Engineer: The binder covers a patch of strands, loops and a little helix on a DUF192 domain-containing protein from Candidatus Atribacteria bacterium RBG_16_35_8.

The target sequence is: MNLIEKTSKELIAAEVIEANTFFDKLFGLITRRRLRDREGFLIENCNGIHTFWMRYSIDVVFLDKKNQVLAIYYGIKPFRATPFIKNAFFVLEFNSGTIEKTSLMPGDLISFES

The starting antibody Fv is: VH: QVQLQESGPGLVKPSETLSLTCTVSGFSLDGIVIHWVRQAPGKGLEWLGVILSSGNAYYNTPFTSRLTISVDTSKNQFSLKLSSVTAADTAVYYCARFYERVFDHWGQGTLVTVSS VL: EIVLTQSPDFQSVTPKEKVTITCRASQSVRTNLHWYQQKPDQSPKLLIKHATTLHSGIPSRFSGSGSGTDFTLTINSLEAEDAATYYCQQRRGGTITFGQGTKLEIK

Predicted structure:
């Protein structure tokens, strides 16, 4: 499942890993292993994140219910937290540097495509 | 019909705060993305920042300490405040709608002169 | 930061000539490069989006080409109303920048 910017079809990530359990949402799957460069980690029902258990930096993208990008945080180090993002419903996490290399910007629309 | 209209004072004194309003009509405010861009006399275009109708804003790096962009969705208004202005802030200020990664509609612009 | 450099800065042109304006990006922007026209005392107007796509209502004498770092705006048969300043625009890494502009005047 590809993560794509809807208008330009720019590929953001080649594979999306979903947080499906309460434990995955609380601690994040990626606290257990490092994301690969082509991966994005999706958390639903989330409007803020922390990196207290992380061992490496991540890029973070907040989306509303319609998959509009609300905020982007580049290279959040371990033991940090974001503010709560108004209207955020999804959070996407990536290896640090992934989103900086894209043309993604607040206001863009995201699509999940096979 | 999509319309954007900037308004505000034409003259601002140095060290004071420049305040502008962009009033929008003719389209849904749901998911709307508004950018502010300025143009000094005889110069090119300079991007200032972006705001979504949710109130989330993002600023160009040189302006992060002086610039505030906000929205009042009940009035269809987006506001810009730039503090501690100098003569270098004299420009025509535009608001523009960002749709499908481009600026598809621009306001007419409003000239702000910073002078004693 | 990605710098967009346009060439030429200024050109005096004759009606019905073919005019070419270039925009070079300091790093690849793929096809995320857009062109705007600004006539004197007017706000900018979108001409070309995503490097090559003509915006609705723009005359077919305008065309865009390029990808990566090198982009071209072409006016195939210049008309007097095309006297304006032309800007390229890009976005990458959460920033938007414009080229310095190319001013076209009619001889």

How do they meet?

Analyst: All structures and binding effects here, however plausible, are predictions rather than measurements. Numbering is sequential along each chain, with H: for heavy, L: for light and no prefix for the target. Several binder side chains gather around Met105, while H:Leu52 rests on Leu70 and Pro106. H:Arg101 forms salt bridges with Glu5, Glu10 and Asp108, and L:Arg91 also pairs with Asp108. Each trial is compared with the baseline, the best design so far.

Engineer: Does lysine in place of H:Tyr58 make a stronger or weaker binder than the start?

Analyst: Stronger, as predicted, and it becomes the baseline. Lysine keeps this CDR-H2 position against Pro106, so the contact apparently needs no aromatic ring. Elsewhere, H:Asn56 settles against Leu70 and H:Arg101 against Thr7, which may explain the gain.

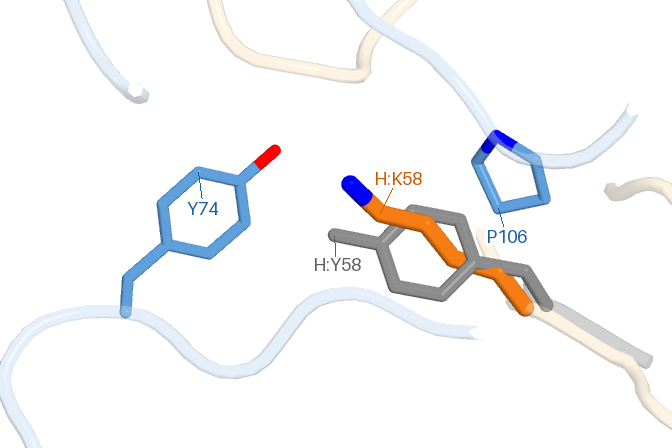
Lysine in place of H:Tyr58 near Tyr74 and Pro106, with the old side chain gray, the new one orange and target residues blue. In every panel, a dashed line is a polar contact in that particular model; only those that persist from model to model count as bonds in the text.

Engineer: With aspartate in place of H:Asn56, does the binder hold on any differently?

Analyst: Yes, it is predicted to lose some hold. This CDR-H2 asparagine lies against Leu70 and hydrogen-bonds to the Lys86 backbone, whereas aspartate only grazes Leu70 and Ile85. It is similar in size but charged and lacks the amide's hydrogen-bond donor, a likely reason for the loss.

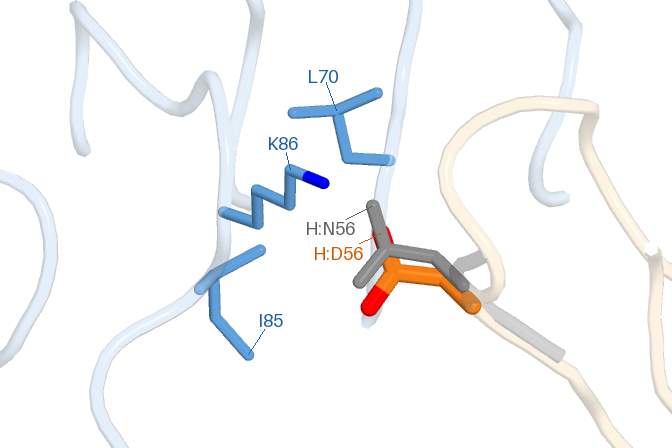
Aspartate in place of H:Asn56, with Leu70, Ile85 and Lys86.

Engineer: What is the net effect of phenylalanine in place of H:Glu100?

Analyst: A large loss in computed binding. The ring sits against Thr7, which the CDR-H3 glutamate hardly reaches, and the L:Gly94 backbone gains a hydrogen bond to Tyr74. But H:Ser54 leaves Asn87, and L:Arg92 loses its bond to the Lys101 backbone. Fitting the ring may unsettle the wider interface.

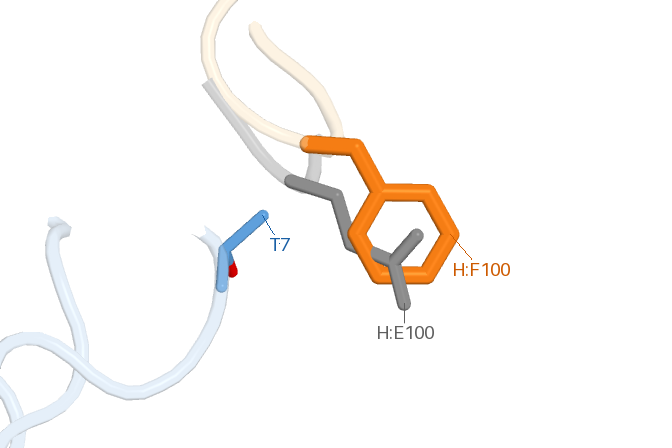
Phenylalanine in place of H:Glu100, beside Thr7.

Engineer: Does threonine in place of L:Arg92 give a stronger binder?

Analyst: No, the prediction is equivalent, so the baseline stays. The CDR-L3 arginine leans on Lys101 and bonds to its backbone, while the shorter threonine just brushes that stretch. H:Arg101 gains a hydrogen bond to Ser103 and H:His35 leaves Met105. The Lys101 contacts look dispensable.

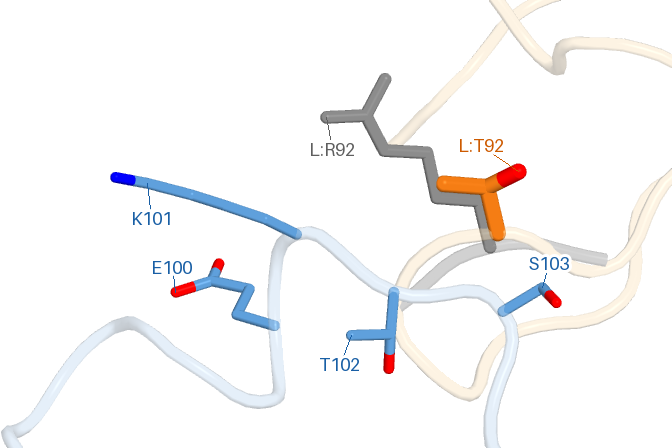
Threonine in place of L:Arg92, with Lys101, Thr102 and Ser103.

Engineer: Would tyrosine in place of both H:Ser54 and L:Arg30 be a step backward?

Analyst: Yes, modelled binding worsens sharply. In CDR-H2, H:Tyr54 keeps serine's contact with Asn87, reaches Leu70 and hydrogen-bonds to Asp64. However, H:Asn56 loses Leu70 and Lys86, and H:Lys58 loses Pro106. In CDR-L1, L:Tyr30 gives up the salt bridge to Glu10 and only skims Lys101. Crowding, the lost charge or both could be responsible.

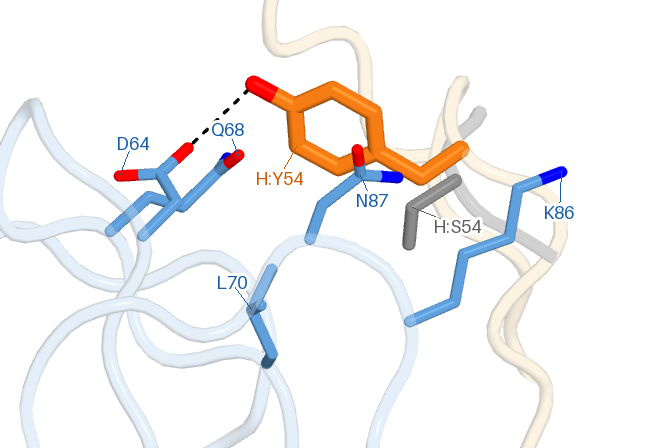
Tyrosine in place of H:Ser54, with Asp64, Leu70 and Asn87.

Engineer: Is the variant with glutamine in place of H:Asn56 stronger or weaker than the baseline?

Analyst: Far weaker, by prediction. No reliable bound arrangement emerges, so there are no new contacts to read. Glutamine keeps the amide but adds a methylene, perhaps too much length for the space by Leu70 and Lys86.

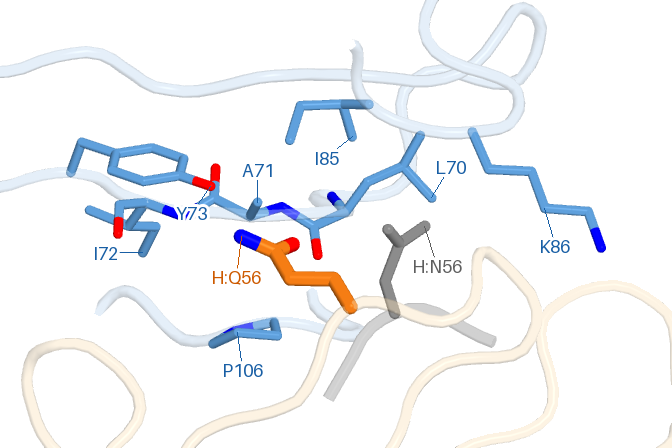
Glutamine in place of H:Asn56, laid onto the baseline's pose near Leu70, Ile85 and Lys86.

Engineer: If we put isoleucine in place of H:Asn56, does the hold change?

Analyst: Yes, the computed hold loosens. Isoleucine still meets Leu70, but its side chain cannot hydrogen-bond to Lys86. Packing also lapses at Asn87, Pro106 and Thr7. With aspartate and glutamine in mind, I infer that this site needs both asparagine's length and its amide.

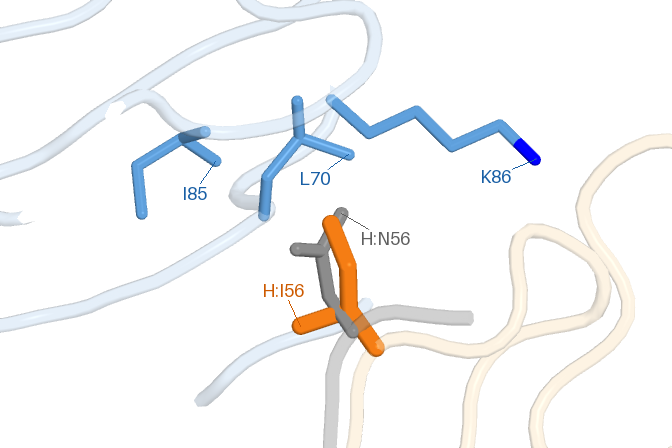
Isoleucine in place of H:Asn56, with Leu70, Ile85 and Lys86.

Engineer: What is the net effect of threonine in place of H:Val50 plus lysine in place of H:Arg101?

Analyst: A net loss in predicted binding. The CDR-H2 position makes little contact as either valine or threonine. In CDR-H3, lysine keeps the bridges to Glu5 and Asp108, but drops Glu10 and the hydrogen bonds to Ser8 and the Ser103 backbone. H:Asn56 also loses its Lys86 bond. Arginine's broad guanidinium can serve more partners than an amine, although this trial does not separate the mutations.

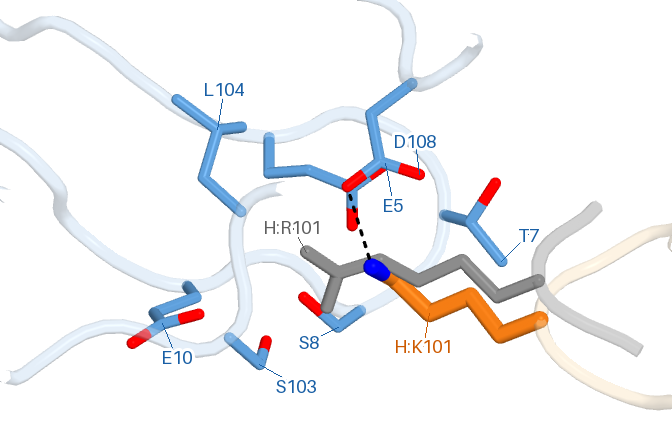
Lysine in place of H:Arg101, with Glu5, Ser8, Glu10, Ser103 and Asp108.

Engineer: Is the binder stronger with tyrosine in place of H:Ser54 and arginine in place of L:Gly94?

Analyst: No, it is predicted to be weaker. Tyrosine adds contact with Leu70, and the CDR-L3 arginine bonds to Tyr74 and lies against Ser103, where glycine offers little. Yet H:Arg101 loses Glu10 and H:Asn56 loses Lys86. That Lys86 bond disappears in both H:Tyr54 variants, hinting that the ring disturbs its neighbor.

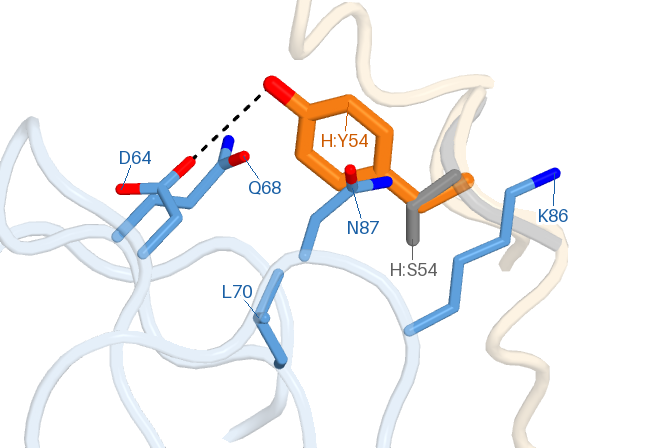
Tyrosine in place of H:Ser54, with Leu70, Lys86 and Asn87.

Engineer: Would lysine in place of H:Arg101 with tyrosine in place of L:Arg30 set the binder back?

Analyst: Yes, computed binding worsens. Lysine again pairs with Glu5 and Asp108, and here bonds to Ser103, but the Ser8 hydrogen bond goes. Both original arginines bridge to Glu10 and neither replacement does, so leaving that acid unpaired may contribute.

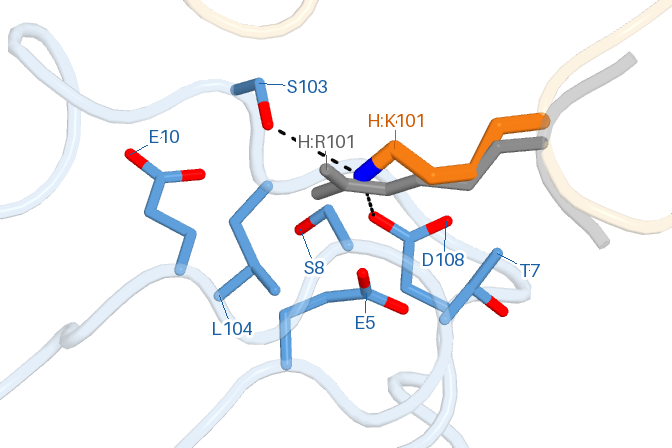
Lysine in place of H:Arg101, among Glu5, Glu10, Ser103 and Asp108.

Engineer: Take tryptophan in place of H:Gly31 and tyrosine in place of H:Arg101. Stronger or weaker?

Analyst: Much weaker in the predictions, with no dependable placement on the target. In the baseline, the CDR-H1 glycine bonds to Gln68 through its backbone, and tryptophan may not fit there. Tyrosine, meanwhile, removes the positive charge facing the acidic cluster. Either could do the damage.

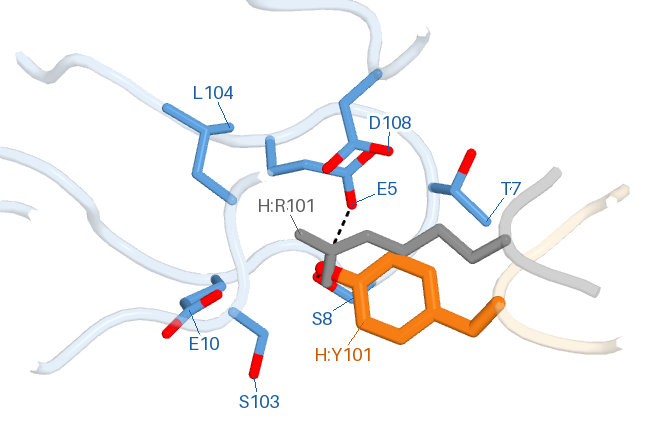
Tyrosine in place of H:Arg101, with Glu5, Glu10 and Asp108.

Engineer: Does glutamate in place of H:Asp30 change the hold on the target?

Analyst: Not really; the expected hold is the same, and aspartate stays. Both acids form a salt bridge from CDR-H1 to Lys66, whose flexible side chain can probably absorb the difference in length.

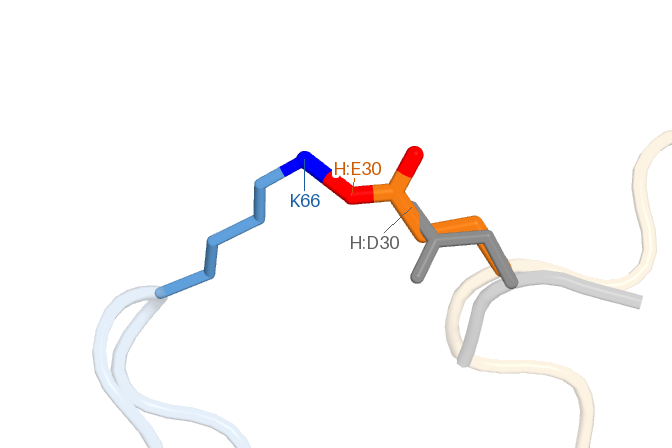
Glutamate in place of H:Asp30, beside Lys66.

Engineer: What is the net effect of histidine in place of H:Lys58 and tyrosine in place of L:Gly93?

Analyst: No net effect is predicted, and neither is kept. Histidine retains Pro106, touches Ala71 and bonds to the Leu70 backbone. The CDR-L3 tyrosine trades glycine's backbone bond with Thr102 for packing against Glu100. With H:Asn56 also leaving Leu70, the gains and losses may cancel.

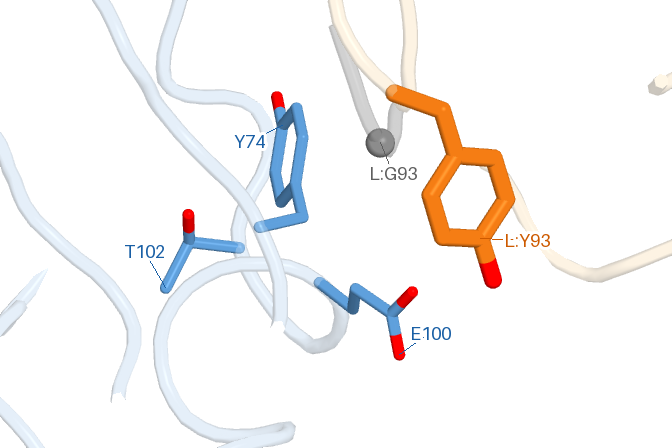
Tyrosine in place of L:Gly93, with Tyr74, Glu100 and Thr102.

Engineer: Do alanine in place of H:Ile32 and methionine in place of L:Arg92 make a stronger binder?

Analyst: Yes, stronger by prediction, and both join the baseline. Methionine's flexible, uncharged chain lies along Thr102 and Ser103, replacing arginine's contacts with Lys101. H:Arg101 gains a bond to Ser103 but loses Glu10, while L:Asn32 loses its Ser103 bond and H:His35 leaves Met105. Neither isoleucine nor alanine touches the target steadily from CDR-H1, but an indirect effect is possible, so the credit belongs to the pair.

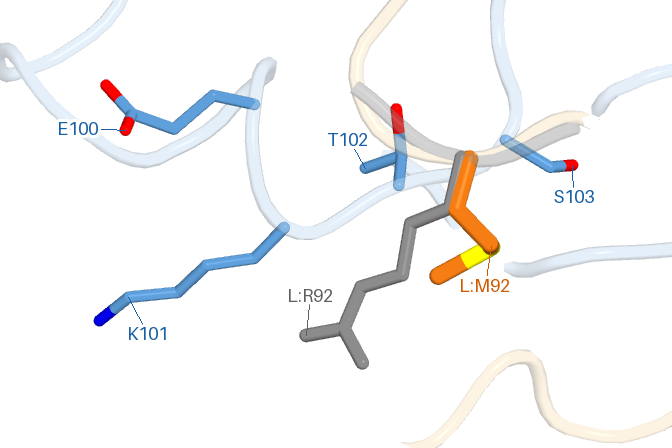
Methionine in place of L:Arg92, with Lys101, Thr102 and Ser103.

Engineer: Would tyrosine in place of L:Gly93, on its own, be a step backward?

Analyst: No, in modelled binding it is more like standing still, so glycine remains. The Thr102 backbone bond again gives way to ring packing, now against Lys101. It looks like an even exchange.

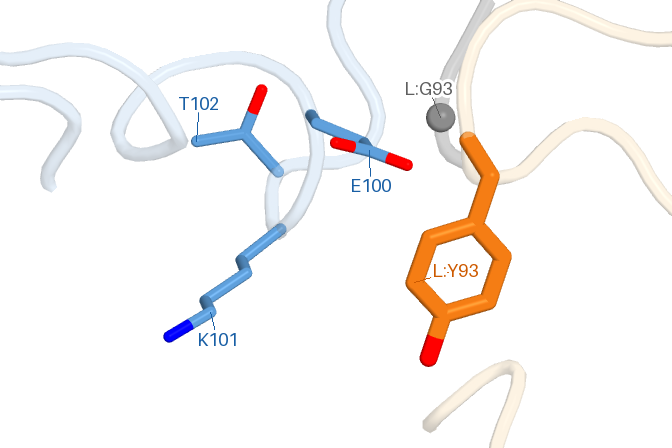
Tyrosine in place of L:Gly93, with Glu100, Lys101 and Thr102.

Engineer: Is the binder stronger or weaker with leucine in place of H:Asn56 and tryptophan in place of L:Ile96?

Analyst: Far weaker, as computed, and its position on the target is uncertain. Leucine lacks the amide that bonds to Lys86, and tryptophan may be too large where the CDR-L3 isoleucine meets Met105. Other replacements of H:Asn56 fare poorly alone, so tryptophan's share is unknown.

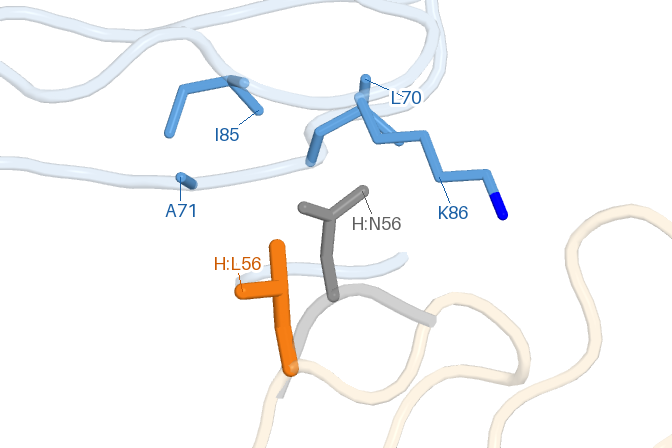
Leucine in place of H:Asn56, with Leu70, Ala71, Ile85 and Lys86.

Engineer: With glutamate in place of H:Phe98 and lysine in place of L:Arg30, does the binder hold on differently?

Analyst: Yes, it is predicted to hold on better, and both mutations are carried forward. Lysine preserves the Glu10 salt bridge but loses arginine's bond to the Lys101 backbone. In CDR-H3, phenylalanine scarcely meets Asp108, and glutamate puts a like charge close to it, which is normally unfavorable. These contacts do not explain the gain.

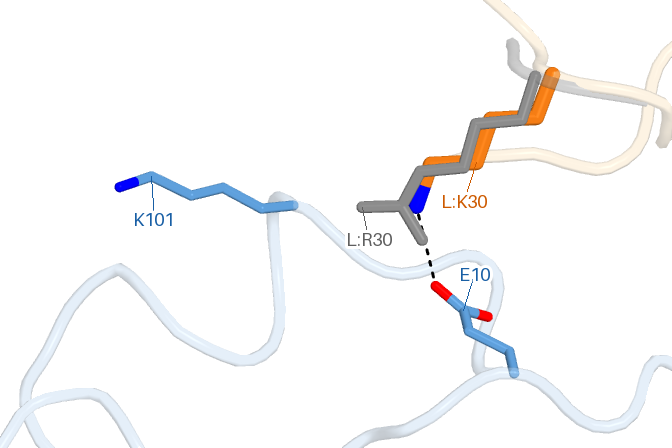
Lysine in place of L:Arg30, with Glu10 and Lys101.

Engineer: Which design ranks highest overall?

Analyst: That one, with H:Ala32, H:Lys58, H:Glu98, L:Lys30 and L:Met92. Its predicted binding is far better than the start's, and its interface is modelled with confidence.

Its sequence is: VH: QVQLQESGPGLVKPSETLSLTCTVSGFSLDGAVIHWVRQAPGKGLEWLGVILSSGNAKYNTPFTSRLTISVDTSKNQFSLKLSSVTAADTAVYYCAREYERVFDHWGQGTLVTVSS VL: EIVLTQSPDFQSVTPKEKVTITCRASQSVKTNLHWYQQKPDQSPKLLIKHATTLHSGIPSRFSGSGSGTDFTLTINSLEAEDAATYYCQQRMGGTITFGQGTKLEIK

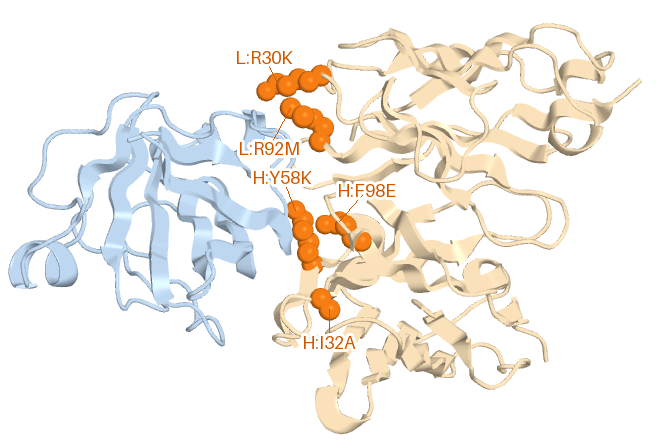
The whole final complex, with the target pale blue, the binder pale orange and side chains that differ from the start as orange spheres.

Engineer: So what does this target want from a binder?

Analyst: The predictions favor positive charge facing its acids: H:Arg101 at Glu5 and Asp108, L:Arg91 at Asp108, and a basic residue such as L:Lys30 at Glu10. Opposite Lys66, either H:Asp30 or glutamate serves. Nonpolar cover comes from H:Trp47 and L:Ile96 on Met105 and from H:Leu52 on Leu70 and Pro106, though no trial isolates these. The clearest preference is for H:Asn56, a short amide that reaches the Lys86 backbone.

They also favor H:Lys58 over tyrosine and, as pairs, H:Ala32 with L:Met92 and H:Glu98 with L:Lys30. They argue against replacing H:Asn56 or putting phenylalanine in place of H:Glu100. On the weaker evidence of paired mutations, they also discourage replacing H:Arg101 or putting large rings in place of H:Gly31, H:Ser54, L:Arg30 or L:Ile96. Extra packing seems a poor bargain here when it costs the bond to Lys86.